# Fitting a helical minibinder to a DUF4440 domain-containing protein

This site on a DUF4440 domain-containing protein posed a problem of mixed chemistry. Methionine, isoleucine and phenylalanine side chains lay among glutamines and acidic residues, so a binder had to cover nonpolar surface without burying polar groups unpaired.

Target sequence: METNFNAEEQRVYSTIETMVNAFQKKDISGVLATYEENAIVMFEPQKPISGKENLRIAFKQFSEMNPTFTFSRHEIYISGDIATHIAPWTMTGNMPDGALIEQCGLSVAVLRKQADGNWLMIQDNPSGQFSMGI

Starting 89-residue minibinder: SLLVDFLFFIAKQNYLNIIQEAKKLGSKVYKYFKKKAEKIIEKAFKKYEEYVEENEEDEDEEALLKIISKLLKELRKLQKLLKKVRKKL

Here is the predicted structure of the unmutated complex.
Amino acid sequence: METNFNAEEQRVYSTIETMVNAFQKKDISGVLATYEENAIVMFEPQKPISGKENLRIAFKQFSEMNPTFTFSRHEIYISGDIATHIAPWTMTGNMPDGALIEQCGLSVAVLRKQADGNWLMIQDNPSGQFSMGI
Amino acid sequence: SLLVDFLFFIAKQNYLNIIQEAKKLGSKVYKYFKKKAEKIIEKAFKKYEEYVEENEEDEDEEALLKIISKLLKELRKLQKLLKKVRKKL
Repeated sequence: METNFNAEEQRVYSTIETMVNAFQKKDISGVLATYEENAIVMFEPQKPISGKENLRIAFKQFSEMNPTFTFSRHEIYISGDIATHIAPWTMTGNMPDGALIEQCGLSVAVLRKQADGNWLMIQDNPSGQFSMGI
Repeated sequence: SLLVDFLFFIAKQNYLNIIQEAKKLGSKVYKYFKKKAEKIIEKAFKKYEEYVEENEEDEDEEALLKIISKLLKELRKLQKLLKKVRKKL
């Protein structure tokens, strides 16, 4: 579905889109460029990882699944220099022997506006639905 | 490894999805698919336990990925069966 965003919401969305596209291309440096230096990512629920080198290792490993993401919608809420991005997603990928990997979740990300006007992620939780027990 | 841990998490989520979808189709369907899914999980954990006992402190990622791959394949077969049952109802 297309989303109708104002100019600032589009900038927030652009950061998310850049990260997902970079990840799918295995451009790990491009992925890391969408996060602040001290950002945290919860690849698994309740297990935050921080630090660009730790994130590089994690994203490189996860890229081995050859993931493709589909988002059904994007919600963006901006208050001052803080934004929240909320998006249901599905993912397909493959094990090394070709076995299909399928997963879904609710992405909840927090972004901060930078001095140059761009937005970077500071917290990224792809399993926001976890607290609901689903 | 982070990848191995994450893939076990994915398998658990696939298992839970089967349970939730089966629950929507009634208690008999739920009980049948829950029992089948639990057996699949138990087999995978038994193989994982055997691996851990034989390979203390040394992680062979290839061996763990084979366990996970079989687990995901079995859960996918069960998921396909559930979809067929749903269409007939």

All structures and outcomes here were computed, not measured, so every statement about binding is a prediction. The binder met the target through helices 1 and 3. Each variant was made from, and compared with, the best design so far, called the parent sequence.

## Helix 1 and the flanking helix 3

The first variant was S1L/I10M/K73F. Binder Ser1 had grazed target Gln61, Ile10 had rested on target Ile101 and Gln103, and Lys73 had touched target Ala99 and formed a salt bridge with Asp97. With these mutations swapped in, the binder ended up weaker in the prediction. Met10 kept the packing and added a backbone hydrogen bond to target Gln103, but Leu1 and Phe73 found no lasting partner. The lost salt bridge was a plausible cause, though it was not isolated.

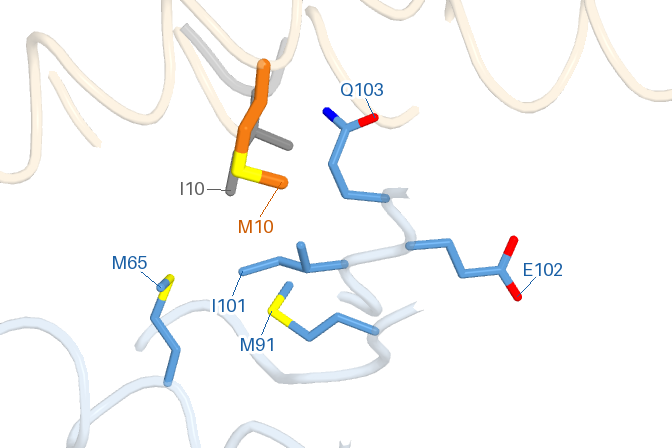
I10M near target Ile101 and Gln103, with the old side chain gray, the new one orange and target residues blue. Throughout, dashed lines are the polar contacts of just the one model drawn; only those that persist from model to model count as bonds in the text.

In L2E/L72I/Q79H, the replaced Leu2 had contacted target Ile49, Ala58 and Gln61, Leu72 had lain against target Met95, and Gln79 had brushed target Glu102. Versus the parent sequence, this variant was probably a much weaker binder. It could not be placed reliably on the target, so no contacts explained the result, although a carboxylate among nonpolar side chains may have been costly.

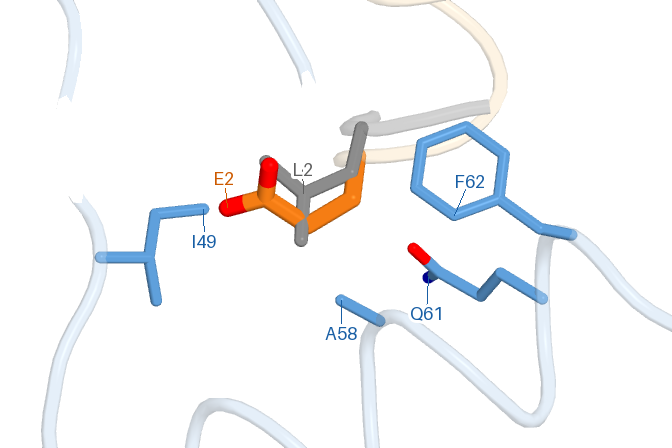
L2E beside target Ile49, Ala58, Gln61 and Phe62.

L2Y/A11I changed the same leucine, along with binder Ala11, which had no regular target contact. The change was predicted to help binding greatly, and the variant became the parent sequence. Tyr2 kept the leucine's contacts, including a backbone hydrogen bond to target Gln61, and extended its packing to target Ile57, Gln61 and Phe62. Ile11 stayed off the target, so the ring's broader coverage was the likelier explanation, though the mutations were not separated.

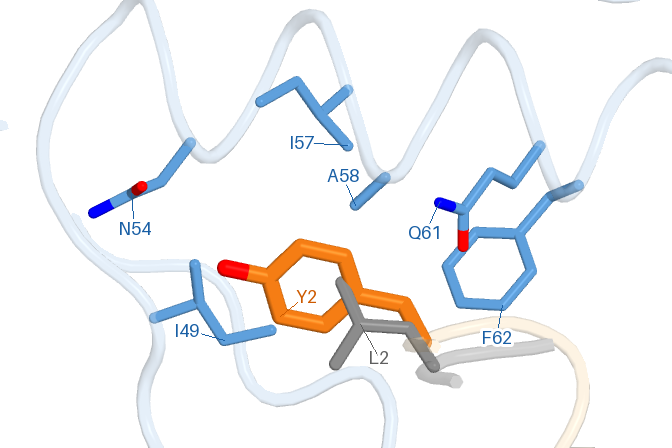
L2Y among target Ile49, Ile57, Ala58, Gln61 and Phe62.

## The middle of helix 1

Before Q13F/N14R/L72I, binder Gln13 and Asn14 had only skimmed target Gln103 and Glu102, respectively, while Leu72 had covered target Met95. Swapping in all three gave a weaker predicted binder. Phe13 reached target Phe130 and Ile134, and Arg14 hydrogen-bonded to target Gln103 and the Glu102 backbone. However, Ile72 hardly met Met95, and binder Leu65 shifted from it to target Pro96. Looser packing around the methionine may have outweighed the gains.

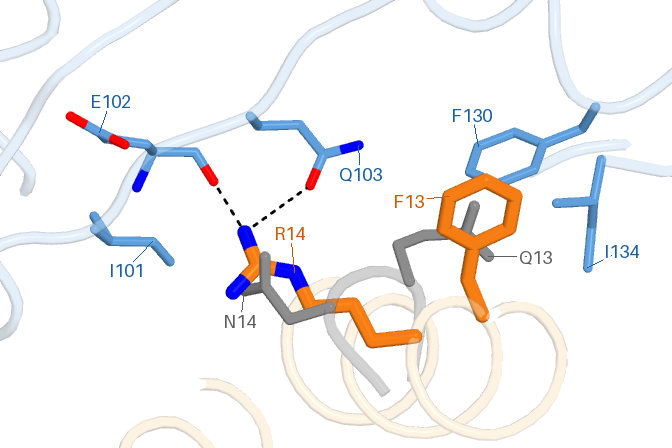
Q13F/N14R with target Glu102, Gln103, Phe130 and Ile134.

S1G/F9V altered binder Ser1, lightly touching target Gln61, and Phe9, which had lain on target Glu44 and Pro45. Against the parent sequence, it was probably the weaker binder. Gly1 still grazed Gln61, Val9 kept both partners and added target Phe130, and binder Gln13 engaged target Gln129, while binder Leu3 lost its packing on Gln61. These contacts did not readily explain the decline.

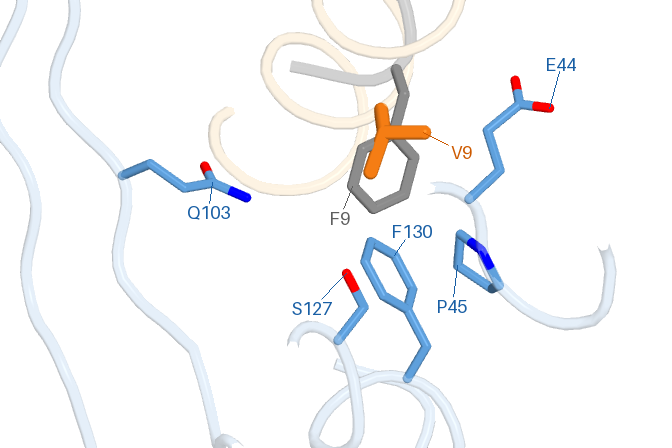
F9V beside target Glu44, Pro45 and Phe130.

L16K/N17R replaced binder Leu16 and Asn17, neither in sustained contact with the target. The change helped predicted binding, and both mutations were carried forward. Lys16 remained unengaged, but Arg17 hydrogen-bonded to target Gln103, and binder Gln20 gained a hydrogen bond to the backbone of target Gly133. Arginine's length probably reached a partner that asparagine could not, although the added positive charge of either mutation might also have suited this acidic site.

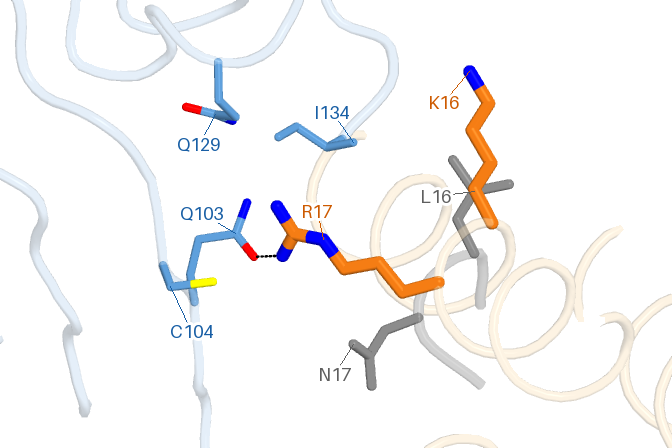
L16K/N17R with target Gln103, Cys104, Gln129 and Ile134.

## The first turns of helix 1 and their neighbours

Y2F/L3Q/R76G changed binder Tyr2 in its patch around target Ala58, Leu3 on target Gln61, Phe62 and Met65, and Arg76, which had leaned on target Leu100 and hydrogen-bonded to its backbone. With these swapped in, the modelled binder ended up weaker. Phe2 reproduced the tyrosine's contacts, whereas Gln3 held only Gln61 and Gly76 lost touch with the target. The losses at positions 3 and 76 therefore seemed likelier causes than the missing hydroxyl.

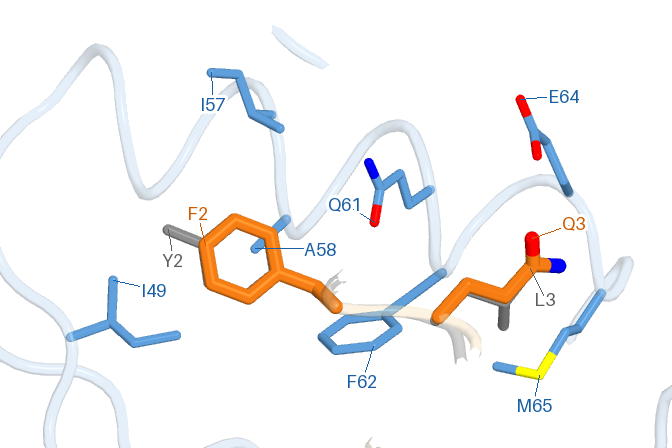
Y2F/L3Q against target Ile49, Ala58, Gln61, Phe62 and Met65.

Y2R/R76N again replaced the broadly packed binder Tyr2 and the arginine on target Leu100. Versus the parent sequence, it was probably the weaker binder. Arg2 touched only target Ile49, and binder Leu3 and Gln20 lost their hydrogen bonds to the target. Asn76 gave up the packing but kept the bond to the Leu100 backbone. A flexible, charged chain at position 2 was presumably a poor substitute for a ring on this largely nonpolar patch.

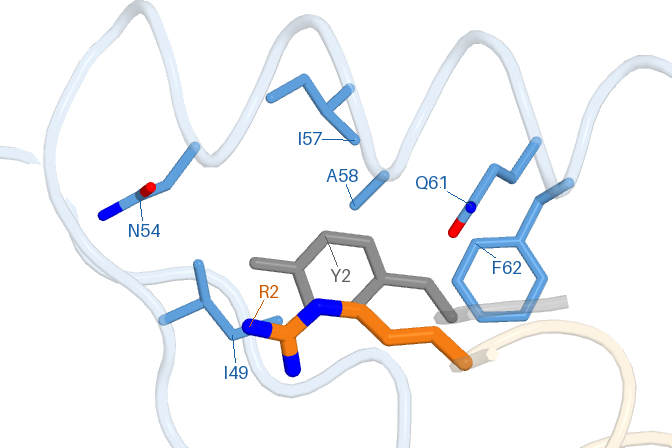
Y2R near target Ile49, Ile57, Ala58 and Phe62.

In F9W/L65V, the outgoing Phe9 had covered target Glu44 and Pro45, and Leu65 had pressed on target Met95. The change was predicted to hurt binding severely. Trp9 retained both partners, but Val65 moved to target Pro96, binder Leu72 also left Met95, and binder Arg17 lost its bond to target Gln103. Either the bulkier ring or the shorter valine could have disturbed how the helices were seated.

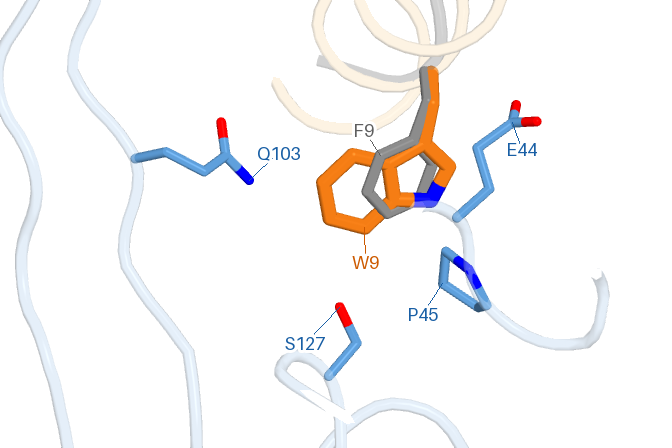
F9W with target Glu44, Pro45, Gln103 and Ser127.

L3Y/F9H changed that same phenylalanine and binder Leu3, which had sat on target Gln61, Phe62 and Met65. Swapping in the pair left a far weaker binder by prediction. Tyr3 kept its backbone hydrogen bond to Gln61 but packed only against Phe62 and Met65, and His9 touched only target Pro45. Such modest losses did not account for so large a drop, though both mutations put polar groups where hydrocarbon had been.

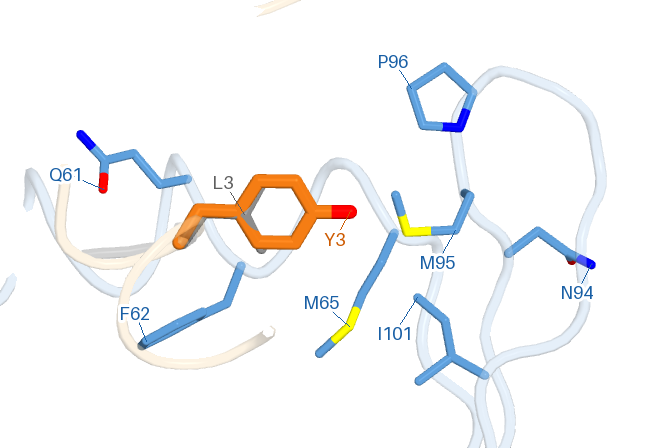
L3Y near target Gln61, Phe62, Met65 and Met95.

L3F/S69G replaced the same leucine and binder Ser69, which had touched target Met95 and hydrogen-bonded to target Asp97. Relative to the parent sequence, this variant was probably the weaker binder. Phe3, like Tyr3, stopped packing against target Gln61. Gly69 scarcely reached the target, and binder Lys73 lost its salt bridge. Leaving Asp97 without either partner may have mattered, as may glycine's tendency to loosen a helix.

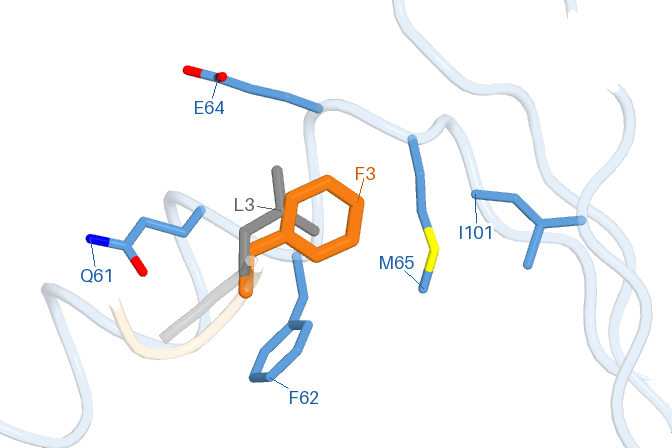
L3F beside target Gln61, Phe62 and Met65.

Y2A/L65K/I68V altered binder Tyr2, spread across the patch around target Ala58, and Leu65 and Ile68, both on target Met95. The change hurt computed binding. Lys65 and Val68 still met the methionine, but Ala2 packed against only target Ala58 and Phe62. Binder Leu3 lost its backbone hydrogen bond, and binder Lys73 and Arg76 lost their packing. Reduced coverage at position 2 was a likely contributor.

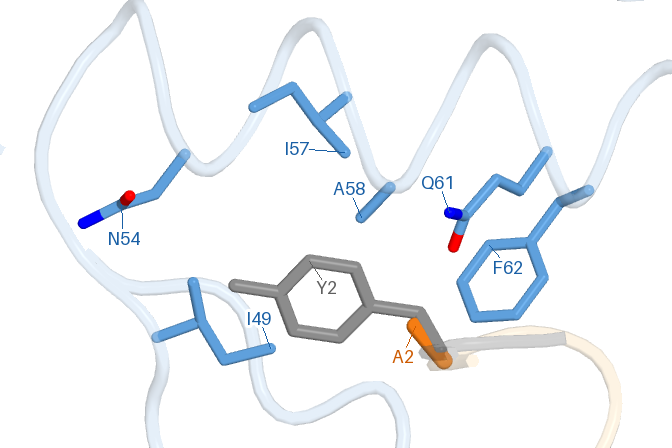
Y2A among target Ile49, Ile57, Ala58, Gln61 and Phe62.

In F6R/L7N/Q13Y, the original Phe6 had nestled against target Phe62 and Met65, Leu7 had touched target Met95, and Gln13 had brushed target Gln103, Gln129 and Phe130. With these swapped in, the binder was expected to be much weaker. No trustworthy bound arrangement emerged, leaving no contacts to inspect. Making two hydrophobic interface residues polar probably undermined the binding face of helix 1.

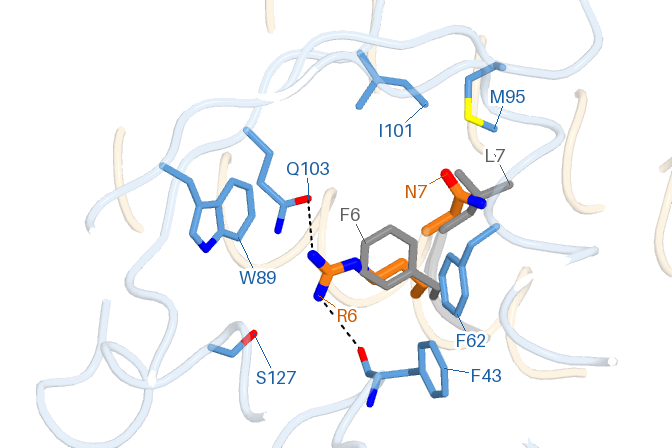
F6R/L7N with target Phe43, Phe62, Met95 and Ile101.

## Helix 3 and the two ends of helix 1

E49N/L72F/R76N replaced binder Glu49, off the interface in helix 2, Leu72 on target Met95, and Arg76 on target Leu100. Versus the parent sequence, it was probably the stronger binder, and it became the new parent. Phe72 spanned target Met95 and Ile101, Asn76 kept the bond to the Leu100 backbone, and Asn49 remained unengaged. Binder Phe6, Leu7 and Ile10 also gained packing on target Phe43, Met65 and Ile101, respectively. The larger ring may have seated both helices better, but no variant isolated it.

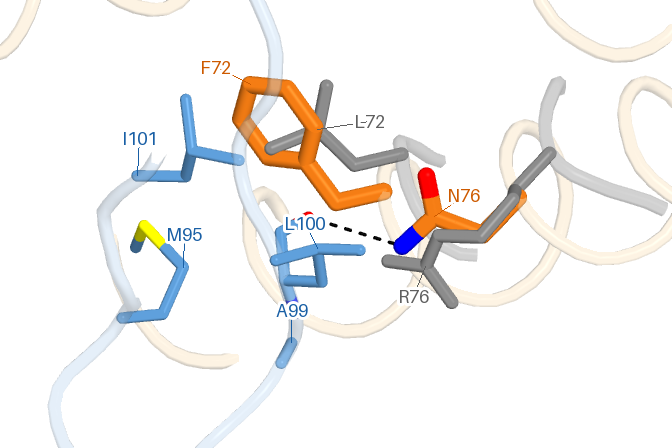
L72F/R76N against target Met95, Ala99, Leu100 and Ile101.

Y2A/R17E removed binder Tyr2 from its nonpolar patch and replaced Arg17, by then hydrogen-bonded to target Gln103 and the backbones of Cys104 and Ile134. The change hurt predicted binding badly. Ala2 touched only target Phe62, Glu17 had no stable partner, and binder Gln20 lost its bond to target Gly133. A carboxylate cannot donate hydrogen bonds as arginine does, so the helix had probably lost support at both ends.

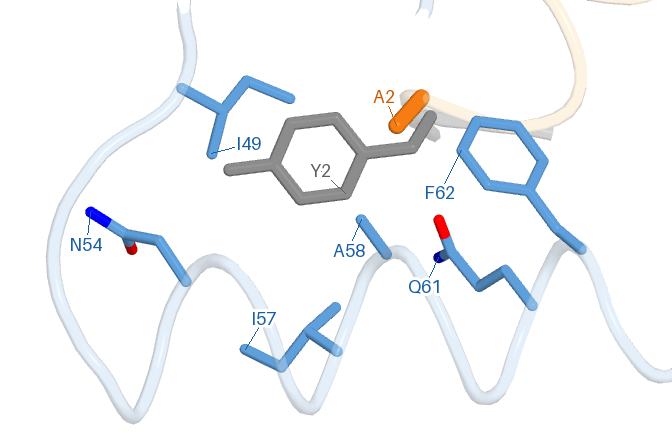
Y2A near target Ile49, Ala58, Gln61 and Phe62.

Q20N/I68R changed binder Gln20, bonded to the backbone of target Gly133, and Ile68, resting on target Met95. Once these were swapped in, the binder ended up weaker in the model. Asn20 lost contact and Arg68 only skimmed Met95, while binder Phe9 left target Glu44 and binder Arg17 lost its bond to target Ile134. The shorter amide may have lacked reach, and arginine probably suited the methionine less well.

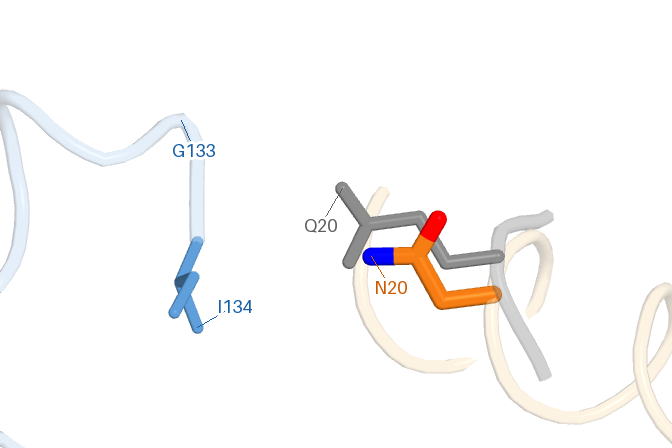
Q20N with target Gly133 and Ile134.

## The interface as a whole

The best design was the E49N/L72F/R76N variant, which also carried L2Y/A11I and L16K/N17R. It was predicted to bind far better than the starting design, and its interface was modelled with confidence.

Final sequence: SYLVDFLFFIIKQNYKRIIQEAKKLGSKVYKYFKKKAEKIIEKAFKKYNEYVEENEEDEDEEALLKIISKLFKELNKLQKLLKKVRKKL

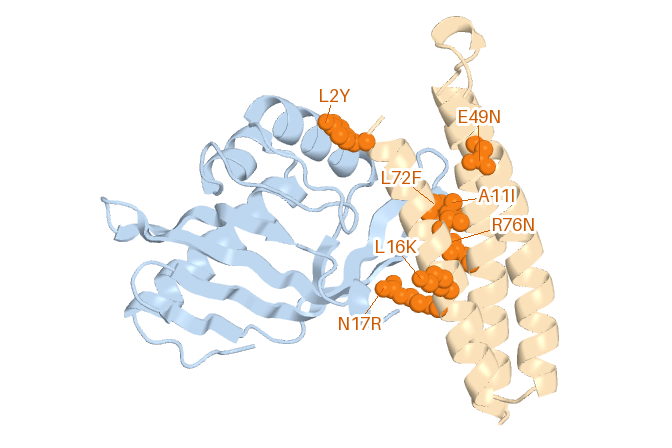
The final complex, with the target pale blue, the binder pale orange and side chains that differ from the start as orange spheres.

Because mutations always came in groups, preferences at single positions remained inferences. On binder helix 1, the predictions favored an aromatic ring at position 2, covering target Ile49, Ile57, Ala58, Gln61 and Phe62, followed by a hydrophobic face of binder Leu3, Phe6, Leu7, Phe9 and Ile10. Farther along, they favored long hydrogen-bond donors, Arg17 and Gln20, reaching target Gln103 and the backbones of Cys104, Gly133 and Ile134.

On helix 3, they favored surrounding target Met95 with binder Leu65, Ile68 and Phe72, and pairing target Asp97 with binder Ser69 and Lys73. Asparagine at binder position 76 was enough to bond to the target's Leu100 backbone.

Variants fared worse in the predictions when they carried small or charged residues at binder position 2, polar ones at 6 and 7, an acid at 17, or isoleucine at 72. So did every variant that replaced binder Leu3 or Phe9, even with an aromatic ring, or removed a partner of target Asp97.